Editing an Antibody Fv Against a Bacterial Replication Protein

The target is a bacterial replication protein, or possibly one domain of it. Its site combines helices with loops and mixes aromatic side chains with basic ones.

Target sequence: MAKKLPPAKDWKSREIKDWNSHTFFAYLCDAHRQRRGIDYFSAKGIKIDVSMIKRMYDEFGKEETKMFIDECLKQYRGSAQFKVATFWFMSTYMKAQVMPDVQLAMQRQKQIAVEQDDMDDIEF

Starting Fv: VH: QVQLVQSGAEVKKPGSSVKVSCKASGYTFDDYVINWVRQAPGQGLEWMGWIVIQQGWRYYNPKFKGRVTITADKSTSTAYMELSSLRSEDTAVYYCARNSEEVGLEYWGQGTTVTVSS VL: DIVMTQSPDSLAVSLGERATINCRSSQSYEDDYLSLFFEWYQQKPGQPPKLLIYKASTRASGVPDRFSGSGSGTDFTLTISSLQAEDVAVYYCFHQPSAPPTFGGGTKVEIK

Predicted complex (target, then binder):
């Protein structure tokens, strides 16, 4: 019997492979509040945010998209015009400089995992 | 009262560089994004790149293959666009324009004519 | 990359008549998504471009009611309901999403 998934907005209770665009949006709101100290507000509407998030994880992957959100929030400094680090701002103004670093970091994580598997296979 | 005032016309030789300035007034310069757009004689508009002034983040149209450098000086409220390795097809009017999150390129500079000729 | 295809390349319209300009985006996500990033610009000879329409259908400040924008999905239209002499210009569509911002090729509007 297939196990019932937690609610889509309960990102803490889902594995990343089971995150959908609403899961990512809930994560973004929580991470934004934690990092920035203010509530997330959508620039173009929540429907647009979830569509842009889905496009990103369809193109680059779900792990890459989570890491992209994390890195954008880490680098974001804000301004009077751009007080909230919206996903629209991230996707429009930050993707070109952040996503390549995310992809390189993901490649390193995969290489470390391969090296650990090789070490585990070694007989001593 | 928002104004973007650009530097004057330039005549350049092939292979040289040009740096166009865009001085902003009437608003808080650091809070906005500056775009650069060019237009060759008799041709359409071509987007070149933008800079997010507060953070210094830049994005360039790949068509220019690293020949464009966009910078800003917060202390003088001035953005710059430098185009290197000039060719005759770079002859154009170069514009700066400000956008905000809600509204597109609402305010434009007057344009700077750059002529590249032997 | 997004390609913005405008039609026609030029248009001659009698004073007081309707002018219709079309723009097609090569990329579609959700129909509503593209309309939020879709803009129209007017450029008169010797002048910088001027924003007319943003979010596909919202007129910028000071733009006369005769200008209207519509469309969804990949197909967008700028309409001038009653052409005036001062409307002689080149009109550009513009798309500023996650892909590089892209102008259409322009449509020259003239008085017949």
């Amino acid at each position: 019997m297939a196990k019932k998934l937690p609610p889509a907005k309960d990102w803490k209770s889902r594995e990343i492979k089971d995150w959908n665009s609403h899961t990512f949006f809930a994560y973004l709101c929580d991470a934004h509040r934690q990092r920035r100290g203010i509530d997330y507000f959508s620039a173009k509407g929540i429907k647009i945010d979830v569509s842009m998030i889905k496009r990103m994880y369809d193109e680059f992957g779900k792990e890459e998209t989570k890491m992209f959100i994390d890195e954008c929030l880490k680098q974001y400094r804000g301004s009077a015009q751009f007080k909230v680090a919206t996903f629209w701002f991230m996707s429009t103004y930050m993707k070109a400089q952040v996503m390549p670093d995310v992809q390189l970091a993901m490649q390193r994580q995969k290489q470390i995992a391969v090296e650990q598997d090789d070490m585990d296979d070694i007989e001593f | 009262q928002v104004q973007l005032v650009q530097s004057g016309a330039e005549v350049k030789k092939p292979g040289s560089s040009v740096k166009v300035s865009c001085k902003a007034s009437g608003y808080t310069f650091d809070d906005y994004v500056i775009n650069w757009v060019r237009q060759a004689p008799g041709q359409g508009l071509e987007w070149m790149g933008w800079i997010v002034i507060q953070q210094g983040w830049r994005y360039y149209n790949p068509k220019f293959k690293g020949r464009v450098t966009i910078t800003a000086d917060k202390s003088t409220s001035t953005a710059y666009m430098e185009l290197s390795s000039l060719r005759s097809e770079d002859t154009a009017v170069y514009y700066c324009a400000r956008n905000s999150e809600e509204v597109g390129l609402e305010y434009w500079g007057q344009g700077t004519t750059v002529t590249v000729s032997s | 990359d997004i390609v913005m295809t405008q039609s026609p390349d030029s248009l001659a319209v009698s004073l007081g008549e309707r002018a219709t300009i079309n723009c097609r985006s090569s990329q579609s996500y959700e129909d509503d998504y593209l309309s939020l990033f879709f803009e129209w610009y007017q450029q008169k000879p010797g002048q910088p471009p001027k924003l007319l329409i943003y979010k596909a259908s919202t007129r910028a400040s000071g733009v006369p009611d005769r200008f209207s924008g519509s469309g969804s999905g990949t197909d967008f239209t700028l309409t001038i309901s009653s052409l005036q002499a001062e409307d002689v210009a080149v009109y550009y569509c513009f798309h500023q999403p996650s892909a590089p911002p892209t102008f259409g090729g322009g449509t020259k509007v003239e008085i017949k």

All structures and effects described here come from computation, and none from experiment. Numbering is sequential along each chain. Binder residues are labelled VH or VL, and unlabelled residues belong to the target. Each trial edits the reference, meaning the best design so far.

1. The edits are VH Q55N in CDR-H2 and VH S100K in CDR-H3. VH Q55 grazes R77 and G78, and VH S100 grazes Q81. Predicted binding is on a par with the reference, which stays. The variant cannot be placed with confidence, so its contacts offer no explanation.

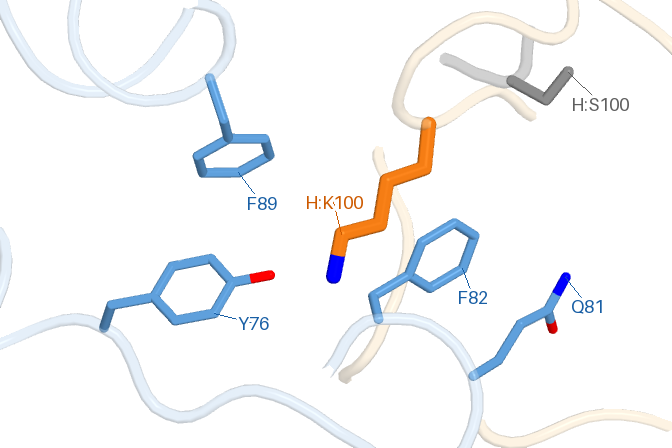
VH S100K is shown with target Y76, Q81, F82 and F89, with the old side chain gray, the new one orange and target residues blue. The close-ups each come from a single predicted structure, whose polar contacts are dashed; some don't hold up in repeat predictions, and the text doesn't count them.

2. The edits are VH V33I in CDR-H1, VH E101R in CDR-H3 and VL D31E in CDR-L1. VH V33 touches F82 and Y93. VH E101 touches A43, F82 and W88, and its backbone hydrogen-bonds to K44. VL D31 has no steady partner. Of the two designs, the better predicted binder is the variant, which becomes the reference. VH R101 hydrogen-bonds to Y76 and lies against F82 and F89, VH I33 keeps only Y93, and VL E31 remains unengaged. Arginine's long, flat-ended side chain plausibly suits this aromatic cluster, but no single edit can be credited.

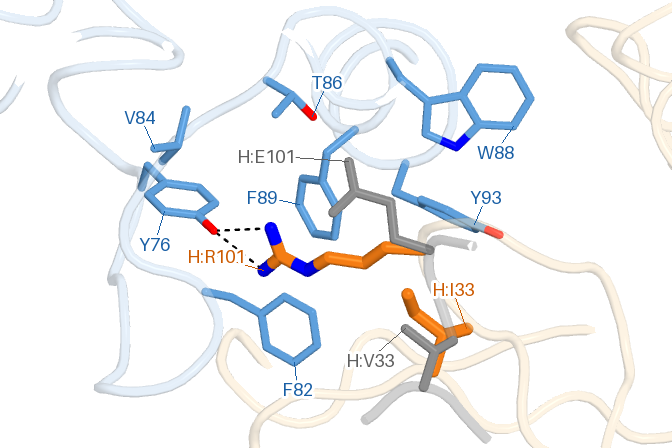
VH E101R and VH V33I are shown with target Y76, F82, W88, F89 and Y93.

3. VH R101D replaces the arginine that meets Y76, F82 and F89. The predicted binding outlook is strongly negative, and the edit is dropped. No reliable pose emerges. Both glutamate and arginine reach F82 from here, so aspartate may be too short, besides putting a negative charge near aromatic rings.

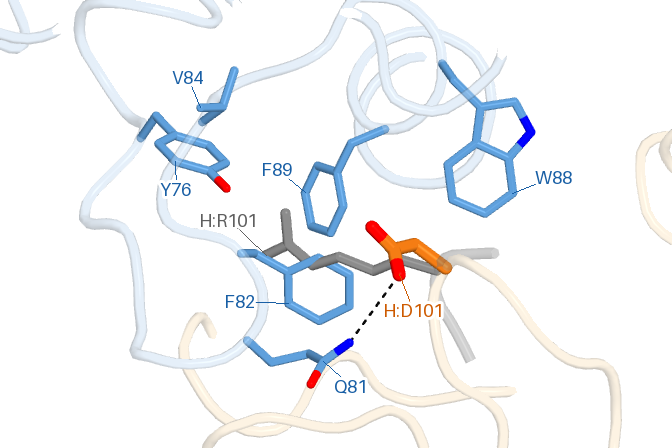
VH R101D is shown with target Y76, F82, W88 and F89.

4. VH R101D, removing the same contacts, is paired with VL L34D at a CDR-L1 position with no steady partner. The result is a large predicted loss, and the reference stands. The pose is again uncertain. Since VH R101D alone does comparable harm, little can be learned about VL L34D.

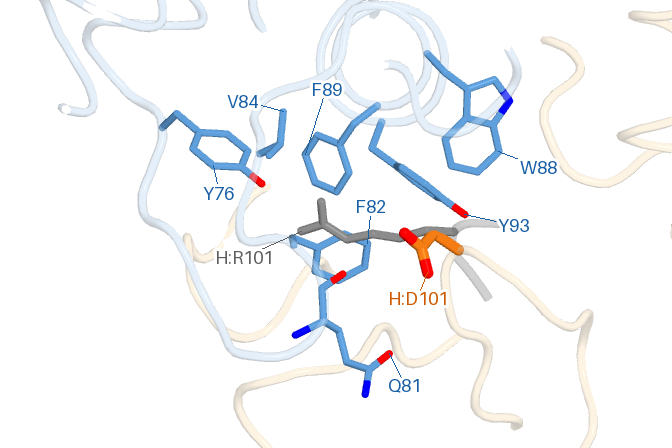
VH R101D is shown with target Y76, F82, W88, F89 and Y93.

5. VH E102Y changes a CDR-H3 residue whose backbone hydrogen-bonds to K44. The reference is by far the better predicted binder and is kept. The variant has no dependable pose. A bulky ring may disturb the loop, or the acid may be needed near the positive K44.

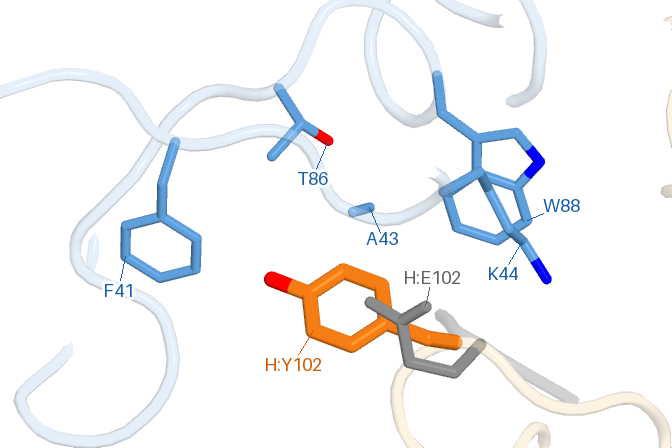
VH E102Y is shown with target A43, K44 and W88.

6. VH W57F alters a CDR-H2 ring that rests against Q75, M94 and Q97. The predicted outlook is positive, and the variant becomes the reference. VH F57 keeps M94 and Q97 and exchanges Q75 for V98. Elsewhere, VH E102 meets W88 and VL Q96 hydrogen-bonds to Y93. The smaller ring probably fits this partly hydrophobic patch better and lets neighbouring loops settle.

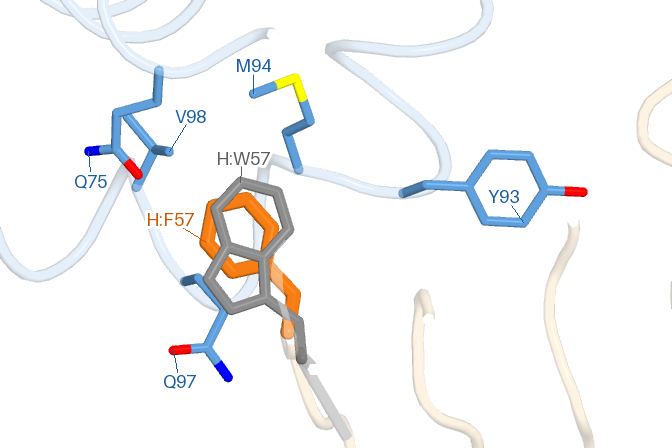
VH W57F is shown with target Q75, M94, Q97 and V98.

7. VL E30S replaces a CDR-L1 glutamate that hydrogen-bonds to S51. Predicted binding shows parity with the reference, and the edit is not kept. The serine only brushes S51 and R55, while VH Q55 gains a hydrogen bond to the R77 backbone. The lost bond is perhaps worth little, or is offset by the new one.

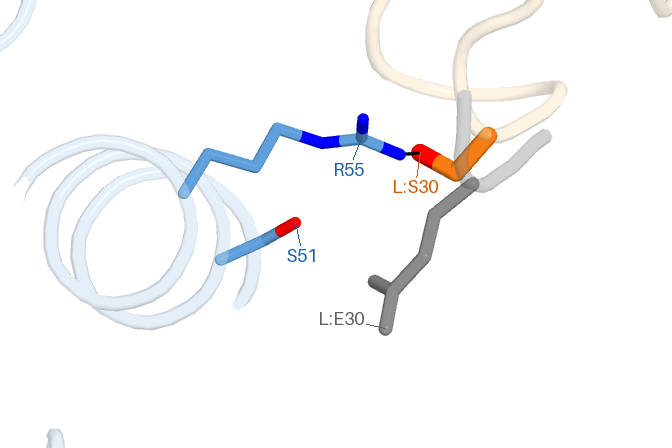
VL E30S is shown with target S51 and R55.

8. The edits are VH F57Y, VH N99E in CDR-H3 and VL L36D in CDR-L1. VH F57 touches M94, Q97 and V98, VH N99 hydrogen-bonds to Y93, and VL L36 touches I48 and W88. The better predicted binder is the reference, which stays. VH Y57 loses V98 but hydrogen-bonds to Q75, and VH E99 retains the bond to Y93. VL D36 touches K44 and gives up both hydrophobic partners. That lost packing is a plausible cause, although the edits are not separated here.

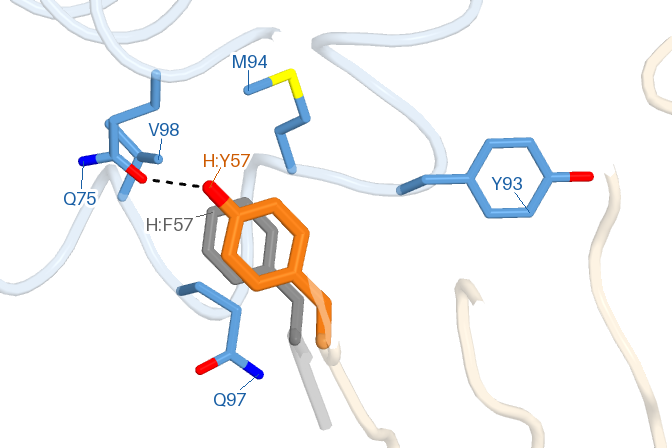
VH F57Y is shown with target Q75, M94, Q97 and V98.

9. VH Q55E changes a residue in faint contact with Q75, Y76, R77 and F89. The predicted outlook is neutral, so the reference remains. The glutamate lies along R77 and hydrogen-bonds to the backbone of R77 and G78. VH V52 gains F89, while VH E102 loses W88. The new bonds may merely repay the cost of stripping water from a charge.

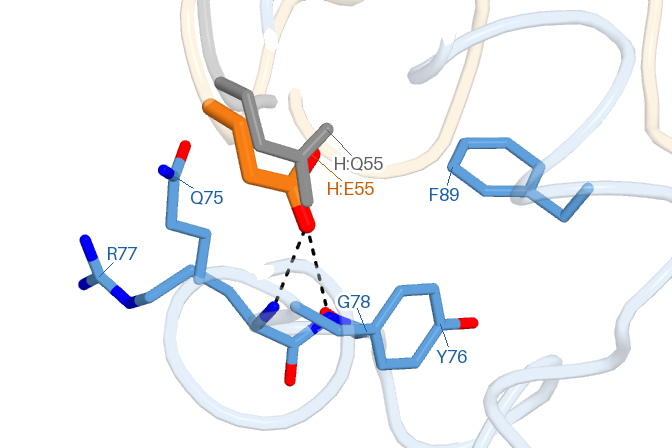
VH Q55E is shown with target Q75, Y76, R77, G78 and F89.

10. The edits are VH D31S in CDR-H1 and VH E102K. VH D31 hydrogen-bonds to S79 and touches F82, while VH E102 contacts A43, K44 and W88. Predicted binding falls far below that of the reference, and both edits are dropped. No trustworthy pose is found. Lysine could repel K44, and trial 5 also suggests that VH E102 is hard to replace, but VH D31S may share the blame.

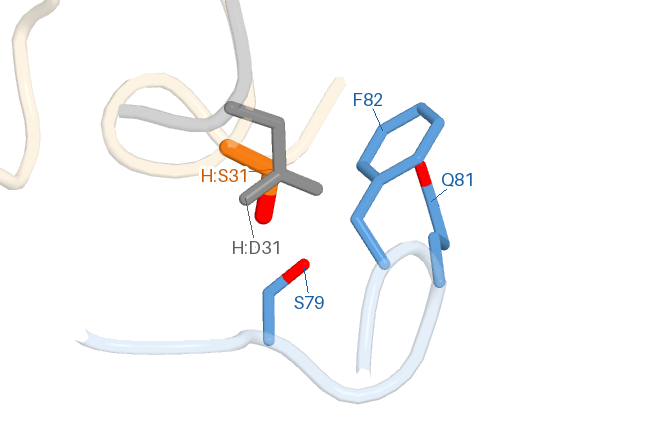
VH D31S is shown with target S79, Q81 and F82.

11. The edits are VL Q96Y and VL P97L, both in CDR-L3. VL Q96 hydrogen-bonds to Y93, and VL P97 has no steady contact. The better predicted binder is the variant, which becomes the reference. VL Y96 lies against W88, and the VL L97 backbone hydrogen-bonds to W88 and T92. VH D31 shifts from F82 toward A80, and VH Y32 also leaves F82. Aromatic packing and a backbone freed from proline's constraint could each help.

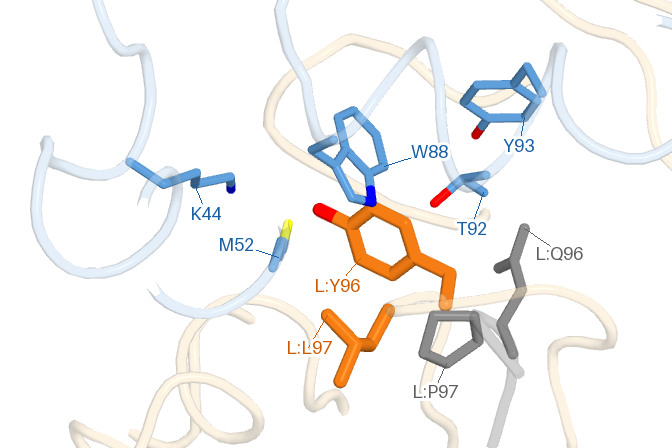
VL Q96Y and VL P97L are shown with target W88, T92 and Y93.

12. VH F57Y, now alone, adds a hydroxyl to the ring touching M94 and Q97. The predicted outlook is neutral, and phenylalanine stays. Tyrosine keeps both contacts and hydrogen-bonds to Q75, while VH V52 loses F89. Either single ring seems adequate, which suggests that the loss in trial 8 comes from VH N99E, VL L36D or both.

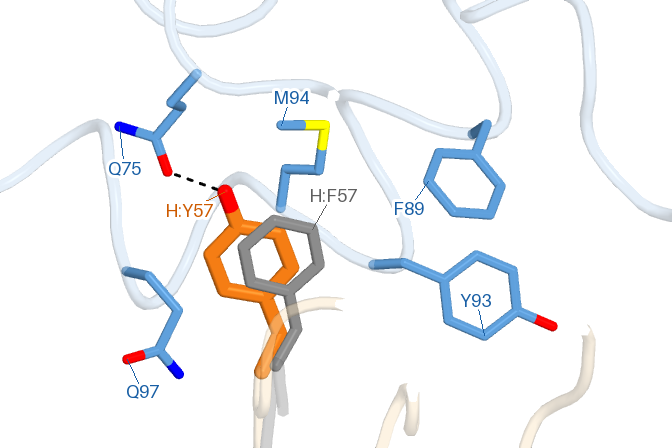
VH F57Y is shown with target Q75, F89, M94 and Q97.

13. VL F37W enlarges a CDR-L1 ring that contacts K44, M52 and W88. The predicted result is parity, and the reference is unchanged. Tryptophan adds I48, but the backbone bond from VL L36 to K44 disappears. The two effects may cancel.

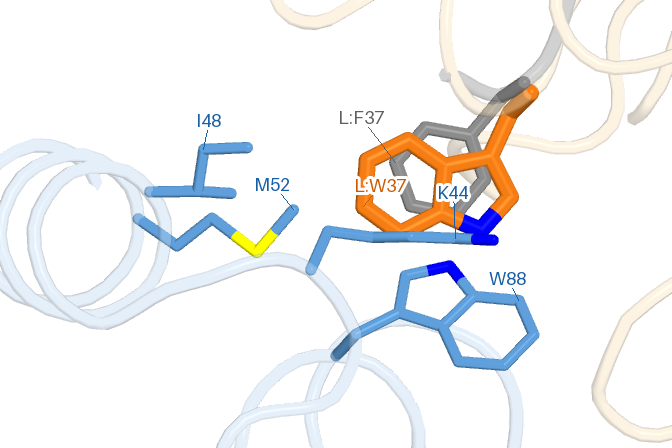
VL F37W is shown with target K44, I48, M52 and W88.

14. The edits are VH D31A, VL L36F and VL F37Y. VH D31 touches and hydrogen-bonds to S79 and A80. VL L36 meets K44 and I48, and VL F37 meets K44, M52 and W88. The reference is much the better predicted binder and stays. VH A31 retains only its backbone bond to S79, VL F36 keeps the leucine's contacts, and VL Y37 loses M52. A weaker hold on the S79 loop or a hydroxyl near hydrophobic M52 could be responsible.

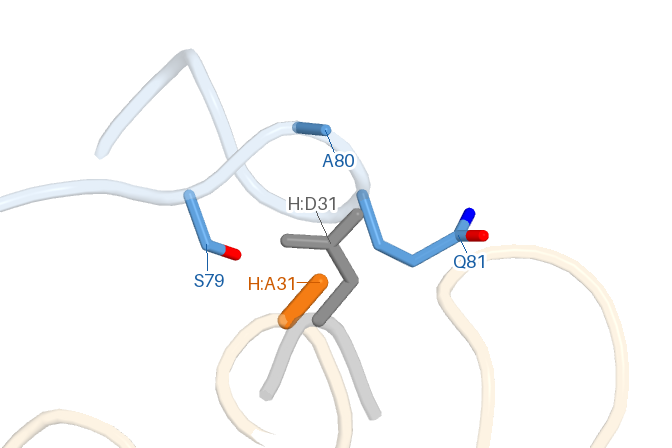
VH D31A is shown with target S79, A80 and Q81.

15. The edits are VH I33V and, in CDR-L1, VL Y29L. VH I33 touches F82 and Y93, and VL Y29 lies against R55. The predicted outlook is negative, and neither edit is kept. Both smaller residues retain the same partners, so the contacts do not explain the loss.

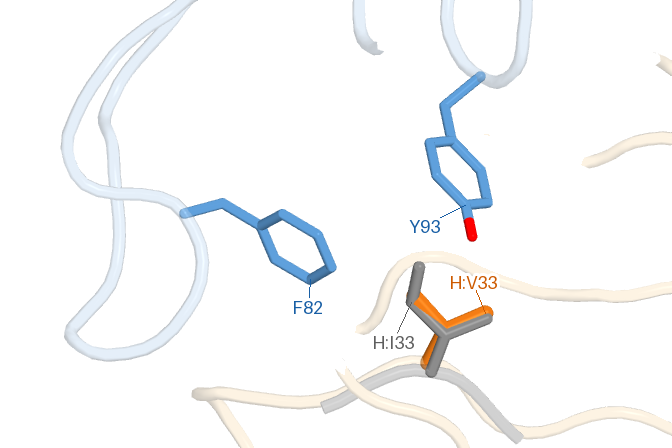
VH I33V is shown with target F82 and Y93.

The best design is the one from trial 11, carrying VH V33I, VH W57F, VH E101R, VL D31E, VL Q96Y and VL P97L. It is predicted to bind far better than the starting Fv, with moderate confidence in the modelled interface.

Final Fv: VH: QVQLVQSGAEVKKPGSSVKVSCKASGYTFDDYIINWVRQAPGQGLEWMGWIVIQQGFRYYNPKFKGRVTITADKSTSTAYMELSSLRSEDTAVYYCARNSREVGLEYWGQGTTVTVSS VL: DIVMTQSPDSLAVSLGERATINCRSSQSYEEDYLSLFFEWYQQKPGQPPKLLIYKASTRASGVPDRFSGSGSGTDFTLTISSLQAEDVAVYYCFHYLSAPPTFGGGTKVEIK

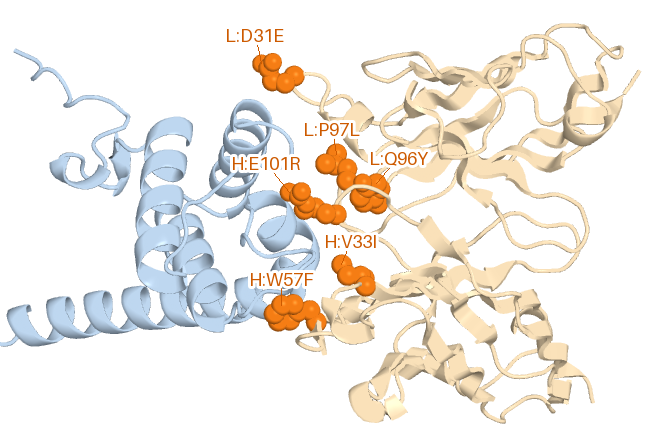
The final complex is shown with the target pale blue, the binder pale orange and side chains that differ from the start as orange spheres.

The predictions favor a binder that covers the target's aromatic residues. Long side chains suit the area around F82, with arginine at VH 101 and isoleucine at VH 33, while VH N99 hydrogen-bonds to Y93. A single aromatic ring at VH 57 suits M94 and Q97. Tyrosine at VL 96 and leucine at VL 97, favored as a pair, engage W88 and T92. Leucine at VL 36 and phenylalanine or tryptophan at VL 37 cover I48, M52 and W88.

Around this core, the predictions favor keeping VH E102 near K44 and, less certainly, VH D31 at S79 and VL Y29 at R55. VH 55 and VL 30 appear tolerant, and an extra hydrogen bond does not by itself improve predicted binding. The clearest things to avoid are aspartate at VH 101 and tyrosine at VH 102. Lysine at VH 102 and aspartate at VL 36 are also suspect, though each is tested only alongside other edits.